# Reshaping a nanobody against a Sulfurimonas nucleotidyltransferase

Our target was a nucleotidyltransferase family protein from Sulfurimonas, possibly a single domain of it: MTLNSIINFLHEHKDELKQDYYVEEIGVFGSYAKHQEKESSDIDFFVKFSQKSYRNLTRLYDYFEKAFGKKVDIITEHKNMRPSLRREIQSSIIYG

Our starting binder was a 112-residue nanobody: EVQLVESGGGLVQAGGSLRLSCVASGIDFILINMAWYRQPPGNERDWVATISRRRTYYADSVKGRFTVSRDNAKNTLYLQMNSLEPEDTATYYCWDMLSDIWGQGTLVTVSS

Backbone model:
Amino acid sequence: MTLNSIINFLHEHKDELKQDYYVEEIGVFGSYAKHQEKESSDIDFFVKFSQKSYRNLTRLYDYFEKAFGKKVDIITEHKNMRPSLRREIQSSIIYG
Amino acid sequence: EVQLVESGGGLVQAGGSLRLSCVASGIDFILINMAWYRQPPGNERDWVATISRRRTYYADSVKGRFTVSRDNAKNTLYLQMNSLEPEDTATYYCWDMLSDIWGQGTLVTVSS
């Protein structure tokens, strides 16, 4: 599993993610984006939903874990996110 | 309707420890994206820590001293605060990032 294969998947399924999973924007950050991943590494996504709900978040977790066969983590965007957390995510983020 | 209630604040001497709790009610869910913020007297709310499904994140000022965790069975978010300093004096709030709901806050005062 590589960053390129993750990004290609996001591009190939962009319409499904937008229409069925309410994903407005998505990026990869963390170890995969920094090229520091290991076989056991989770895939870290930063997601802006067009419709926020716990159901939509849970469905997206399930979708990605099935698609990638790996554990994932999803951080949702919010305007109240403070600069230090936002800076960590934005410094490594690669948008799909 | 989501409600968040913080507790565990109080007066503590510098170098001491406190554990804050944030109990969520009104939803049947796993606490996935939650955060602790603090508001020092006369200042804006500052980010302290975030917990997602699988990771924790910390502001530089608290890294190594504070630990965020959760107990999904109790719908409770925790903030363990060690090696407290007078600069940690603030009202501490928990925040549910997805619903944008804040708790009412719990006051922590660290005396020198």

Let us begin with the site. The target presented a strand from V72 to T76, helical residues including Y54, L57, Y61 and L85, and a loop from H78 to R82. Its acidic D44 and D73 faced the binder's CDR2, while CDR1, CDR3 and part of the framework covered the rest.

Nothing here was measured: all structures and effects on binding came from a model. A script chose the substitutions, and each variant was built on and compared with the best design so far, the incumbent. Numbering runs sequentially along each chain rather than by an antibody scheme.

## L98I

In the binder's CDR3, L98 rested against target K52, S53, Y54 and T76. Under L98I, predicted affinity moved upward, giving us a new incumbent. Isoleucine traded target K52 for L57, and binder M97 gained a backbone hydrogen bond to that lysine. The branching of isoleucine probably suited this hydrophobic patch better.

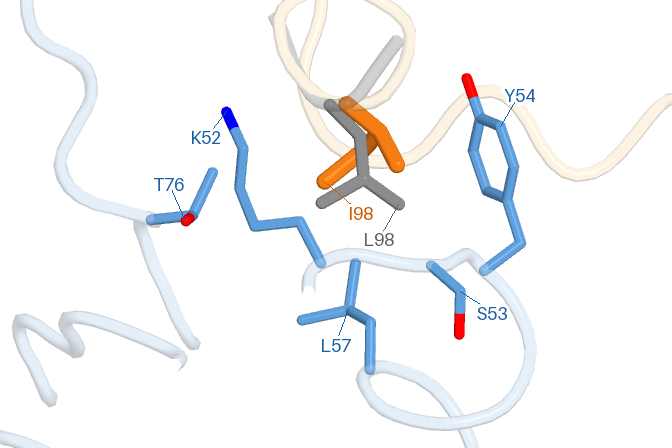
L98I beside target K52, Y54 and L57, with the old side chain gray, the new one orange and target residues blue. Here and below, any dashes link polar atoms that lie close in one sampled model; the text counts only contacts that most of the models share.

## I27G/S52L/R55N

Binder I27 had no steady partner, S52 hydrogen-bonded to target D73, and R55 formed a salt bridge with target D44. When this trio was modeled, the complex was destabilized. G27 stayed unengaged and N55 bonded to target D42 and D73, while L52 could only lean on D73 and I75. Losing the serine hydroxyl may have contributed.

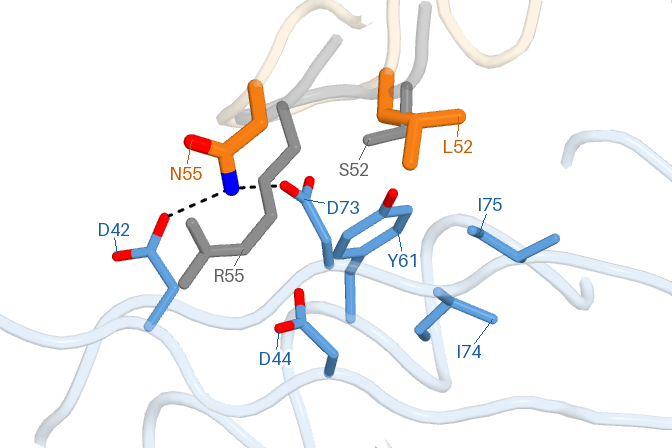
S52L and R55N near target D42, D44, D73 and I75.

## N33E

In CDR1, N33 hydrogen-bonded to the target backbone at I74 and T76. Our calculations indicated that N33E was roughly neutral toward complex formation, so the incumbent stayed. Glutamate gave up target I74 but bonded to both the backbone and side chain of T76, apparently an even exchange.

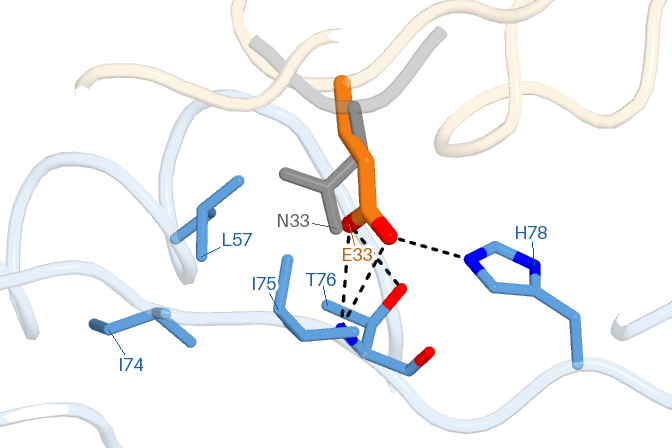
N33E beside target I74, I75 and T76.

## S52V/R55Y/D96V

Here the binder's S52, R55 and D96 made polar contacts with target D73, D44 and Y54, respectively. According to the prediction, this variant bound far worse than the incumbent. It could not be placed reliably, so we had no contacts to inspect. Removing three polar anchors together was a plausible cause.

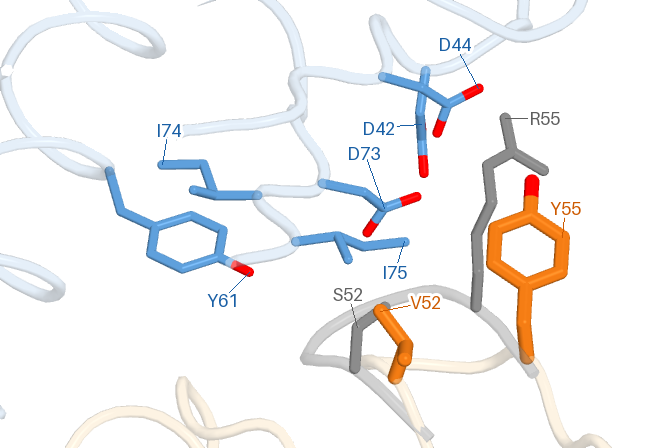
S52V and R55Y near target D44, D73 and I75.

## I30D/N33V/R54V

Binder I30 grazed target Y54, N33 held the target strand, and R54 paired with target E65 while bonding to V72 and D73. Predicted affinity diminished, and no trustworthy binding geometry emerged. Valine side chains cannot hydrogen-bond, which may have mattered, but we could not single out one substitution.

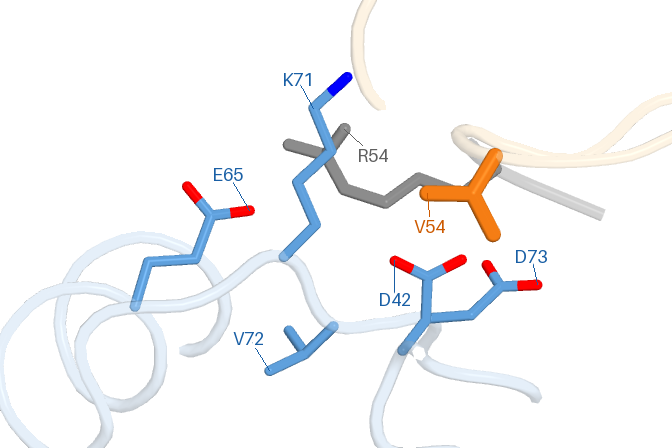
R54V near target E65, K71, V72 and D73.

## R54Y

Next came binder R54 alone, which bridged to target E65 but also lay near the like-charged K71. Under R54Y, predicted affinity hardly moved, and the incumbent stood. Tyrosine lay against target D42 and K71 through D73, keeping the backbone bond to D73. Binder R53 took over the salt bridge, which may have compensated.

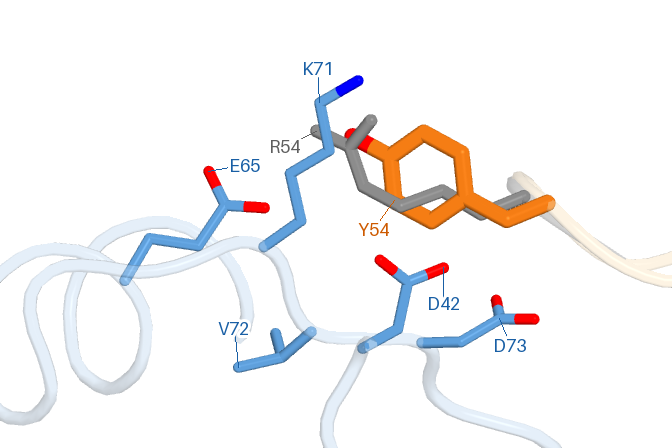
R54Y among target D42, E65, K71 and D73.

## I32P/R55K/Y57G

Binder I32 touched target L57 and Y61, R55 paired with target D44, and Y57 covered target F29 and I75. When these substitutions were modeled, the complex was severely destabilized, with no dependable arrangement. Lysine preserved the charge, but proline constrains a backbone and glycine removes an entire ring, so either could have hurt.

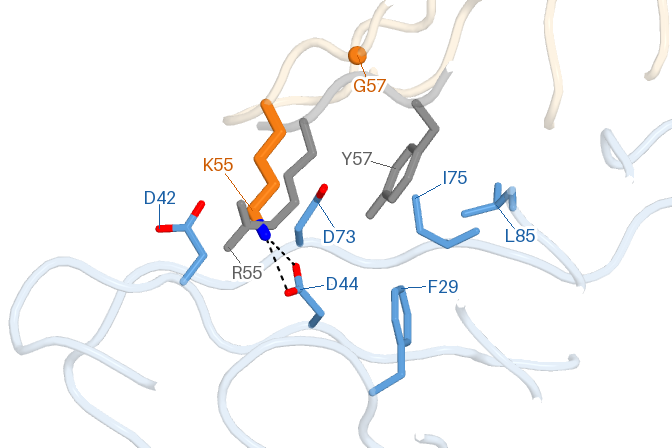
R55K and Y57G near target F29, D44 and I75.

## F29E/I32L/S52T

The binder's F29 had no lasting contact, I32 met target L57 and Y61, and S52 bonded to target D73. Our calculations indicated that this combination favored complex formation, and it became the incumbent. E29 hydrogen-bonded to target T58, L32 settled against target Y54 and L57, and T52 kept the bond to D73. Putting an idle position to polar use may have helped, although the credit could not be divided.

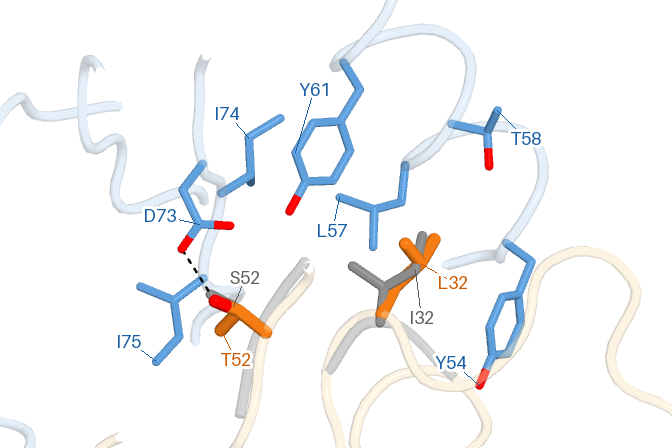
I32L and S52T near target Y54, L57, D73 and I75.

## I27L/T50F/Y57F

Binder I27 now touched target Y54, T50 brushed target I75 and L85, and Y57 rested on L85. This variant was predicted to bind worse than the incumbent. L27 kept its contact and F57 added target I75, but F50 found no steady partner. Binder W47 also lost target L85, so perhaps the bulky new ring disturbed its neighbors.

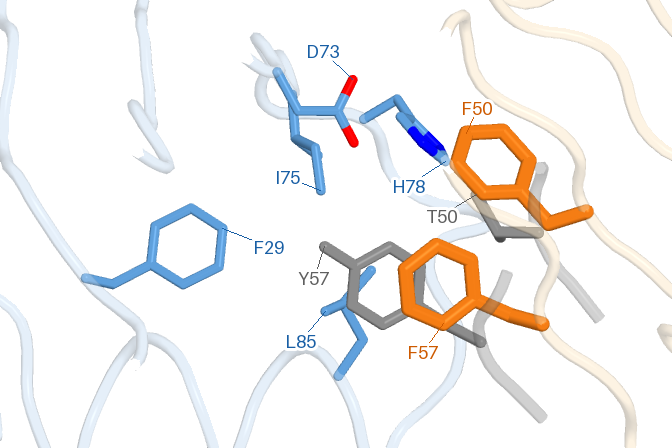
T50F and Y57F near target F29, I75 and L85.

## N33D/R54Y/I98L

Binder N33 bonded to target I74 and T76, R54 paired with target E65, and I98 filled the patch around target Y54 and L57. Predicted affinity fell sharply, leaving no credible docking. Since R54Y alone had been tolerated earlier, suspicion fell on the short aspartate and the return to leucine.

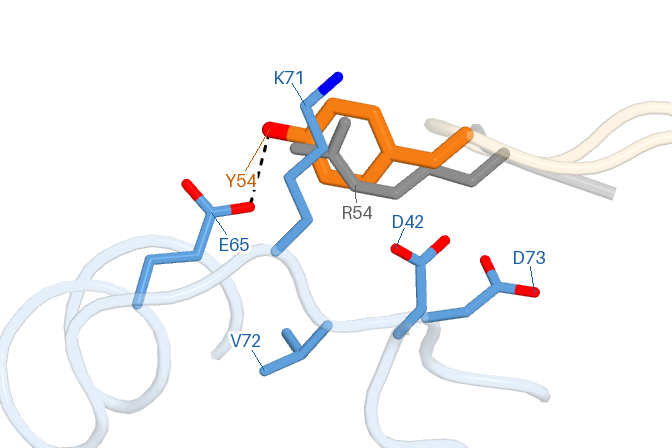
R54Y near target E65, K71 and D73.

## M34W/T50L/M97L

Binder M34 and T50 only skimmed the target, while M97 reached target K52 through its backbone. Under these substitutions, predicted affinity stayed about level, and we kept the incumbent. W34 made no lasting contact, L50 met target I75, and L97 retained the backbone bond. These side chains seemed to matter little in this setting.

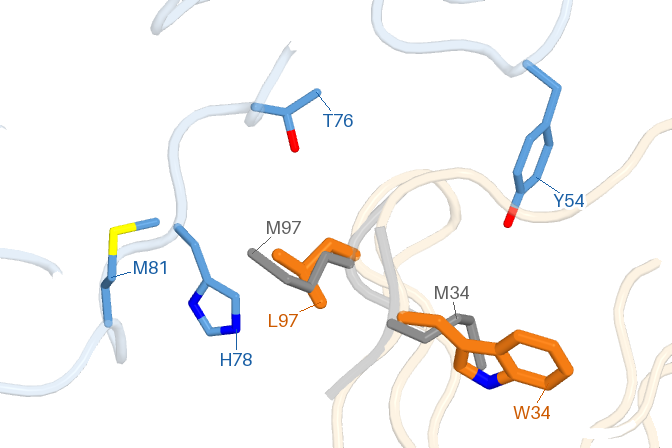
M34W and M97L near target Y54, T76 and H78.

## R53L/R55N/I98L

Binder R53 touched target Y61 and bonded through its backbone to D73, R55 paired with target D44, and I98 spanned the patch from target K52 to T76. When this set was modeled, the complex was destabilized. N55 bonded to target D42 and D73, but L53 lost the backbone bond and L98 kept only target Y54 and L57. The thinner packing fitted the earlier preference for isoleucine.

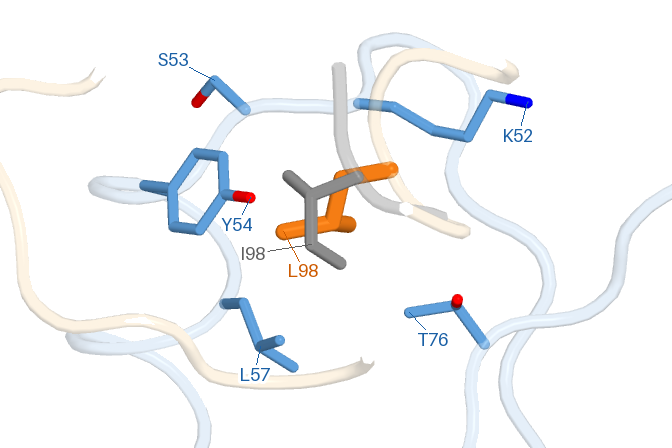
I98L near target K52, S53, Y54, L57 and T76.

## N33E/R55N/M97V

Again, binder N33 held target I74 and T76, R55 paired with target D44, and M97 bonded to target K52. Our calculations indicated that this trio favored complex formation, making it the incumbent. E33 bonded to target T76 and lay against I75, N55 bonded to target D44 and D73, and V97 met target H78. N33E alone had been neutral and R55N had appeared in two weaker variants, so the gain may have come from valine or from the combination.

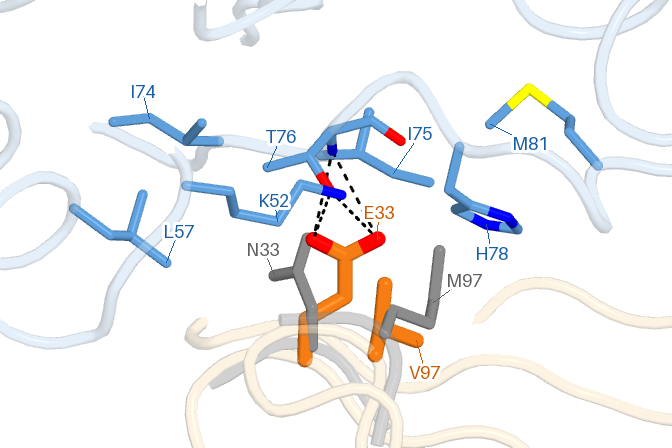
N33E and M97V near target I75, T76 and H78.

## L32T/R53N/Y57K

Binder L32 sat on target Y54 and L57, R53 engaged target Y61, E65 and D73, and Y57 covered target F29, I75 and L85. According to the prediction, this variant bound far worse. T32 made only glancing contact, N53 kept just target Y61, and K57 paired with target E88. That new salt bridge apparently could not repay the lost hydrophobic and polar contacts.

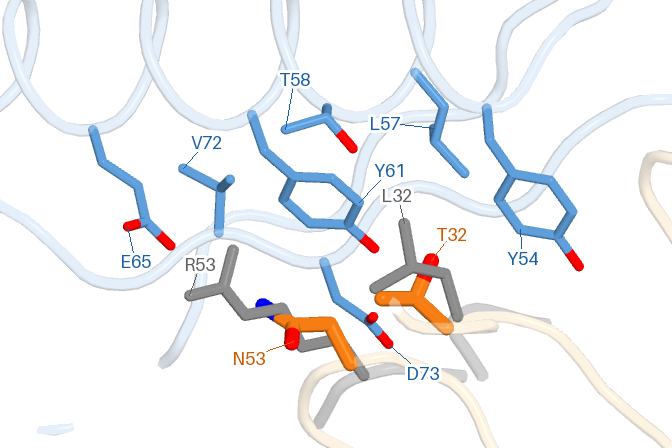
L32T and R53N near target Y54, L57, Y61 and E65.

## E33N/D96Y/I98L

Binder E33 bonded to target T76, D96 bonded to target Y54, and I98 lay against the same tyrosine. Predicted affinity was greatly diminished, and the model found no convincing placement. Two substitutions restored residues from workable earlier designs, which made the bulky tyrosine at binder position 96 a suspect, though an unproven one.

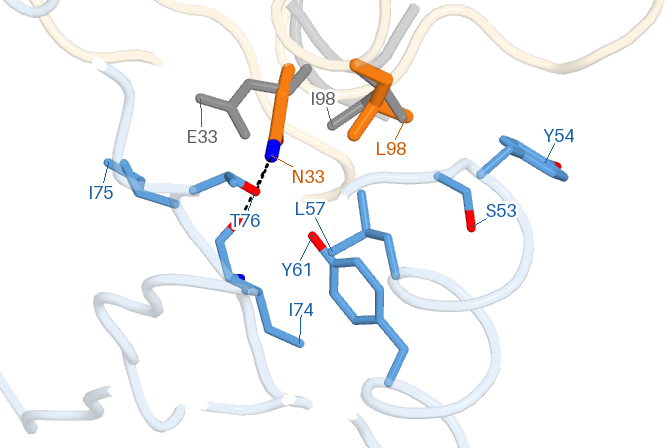
E33N and I98L near target Y54, L57 and T76.

## I30V/E33V/D96N

Binder I30 lightly touched target Y54, while E33 and D96 hydrogen-bonded to target T76 and Y54, respectively. Under these substitutions, predicted affinity dropped steeply, with no reliable complex. Valine could not supply the glutamate's hydrogen bonds, and asparagine removed the aspartate's charge; either might have been responsible.

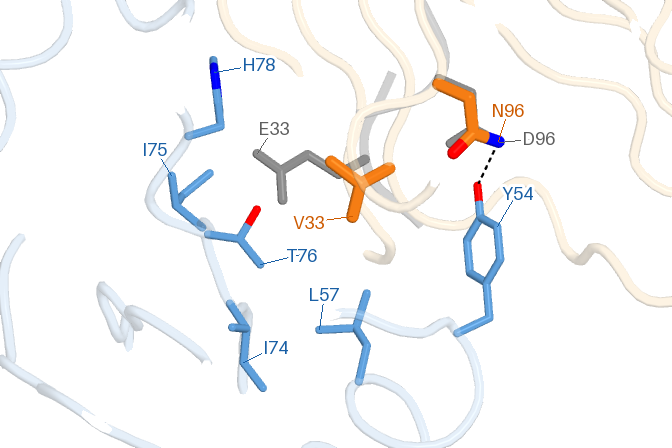
E33V and D96N near target Y54, I75 and T76.

## R53K

Binder R53 touched target Y61, bridged to E65 and made a backbone bond to D73. When R53K was modeled, the complex was essentially unaffected, and the incumbent remained. Lysine lost the salt bridge but kept the other contacts, suggesting that this particular ion pair was dispensable.

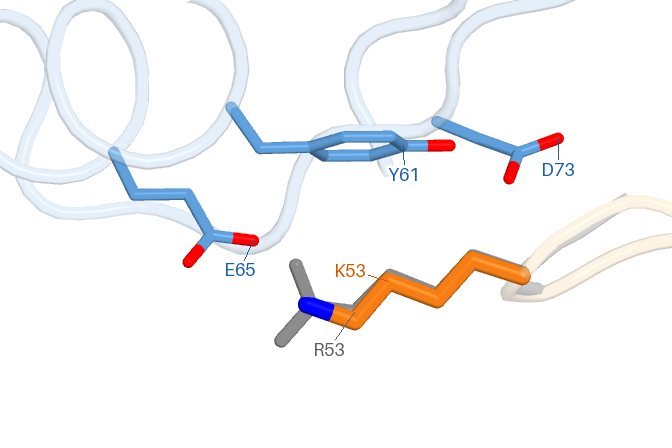
R53K beside target Y61, E65 and D73.

## E33R

Binder E33 lay against target I75 and hydrogen-bonded to T76. Our calculations indicated that E33R strongly disfavored complex formation, and no believable geometry remained. Here one substitution was enough. Arginine is longer and only donates hydrogen bonds through its side chain, so it probably could not replace an acceptor like glutamate or asparagine.

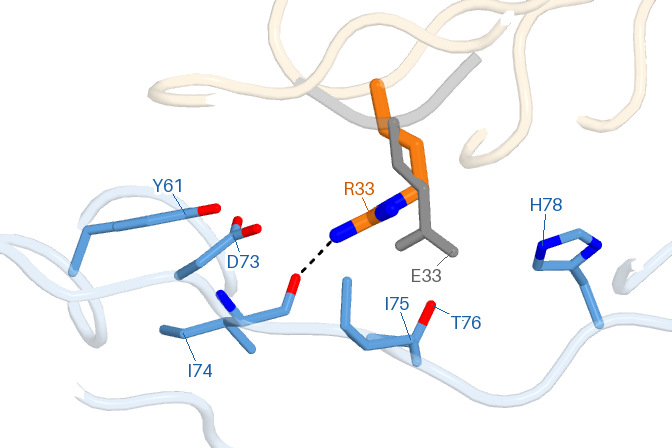
E33R near target I74, I75 and T76.

## N55D

Binder N55 hydrogen-bonded to target D44 and D73. According to the prediction, N55D bound worse than the incumbent. Both bonds disappeared, leaving a negative charge beside two acidic target residues. With the shape nearly unchanged, repulsion and the loss of a donor were the likely causes.

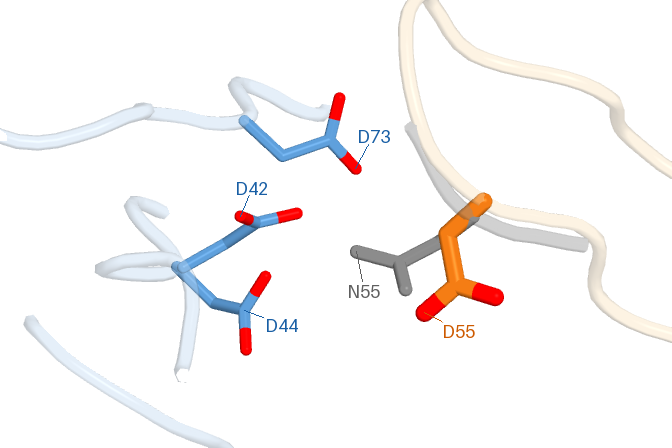
N55D beside target D42, D44 and D73.

## The design we ended with

The overall best carried F29E/I32L/N33E/S52T/R55N/M97V/L98I: EVQLVESGGGLVQAGGSLRLSCVASGIDEILLEMAWYRQPPGNERDWVATITRRNTYYADSVKGRFTVSRDNAKNTLYLQMNSLEPEDTATYYCWDVISDIWGQGTLVTVSS

It was predicted to bind far better than the starting nanobody, through a confidently modeled interface.

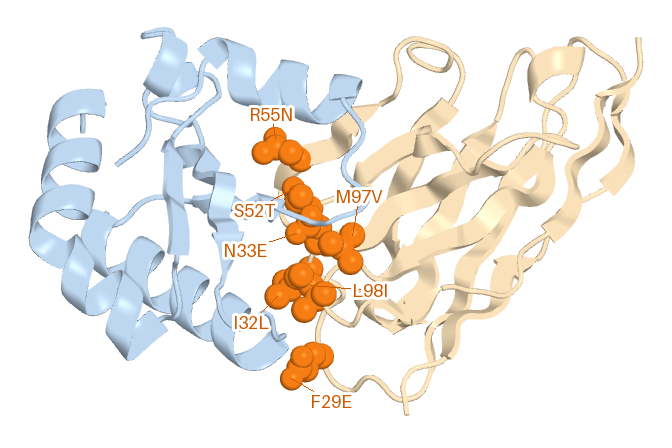
The final complex, with the target pale blue, the binder pale orange and side chains differing from the start shown as orange spheres.

## What this target wants from a binder

So, what did the predictions favor? Along the target strand, they favored a hydrogen-bond acceptor at binder position 33, glutamate or asparagine, facing T76. Arginine there was damaging by itself, and valine and aspartate appeared only in weaker combinations. Around target D44 and D73, they favored a small hydroxyl residue at binder position 52 and a donor such as asparagine at 55, where a negative charge should be avoided. Binder position 53 accepted lysine and 54 accepted tyrosine, each retaining its backbone bond to target D73.

Against target Y54 and L57, the predictions favored isoleucine over leucine at binder position 98, alongside an aliphatic residue at 32. Every variant replacing binder D96 fared far worse, although none tested it alone. Finally, the best design kept binder Y57 over target F29, I75 and L85, with Y37, D46, W47 and W95 holding the target's H78 to R82 loop. The model favored keeping that broad coverage, and an added salt bridge did not make up for stripping part of it away.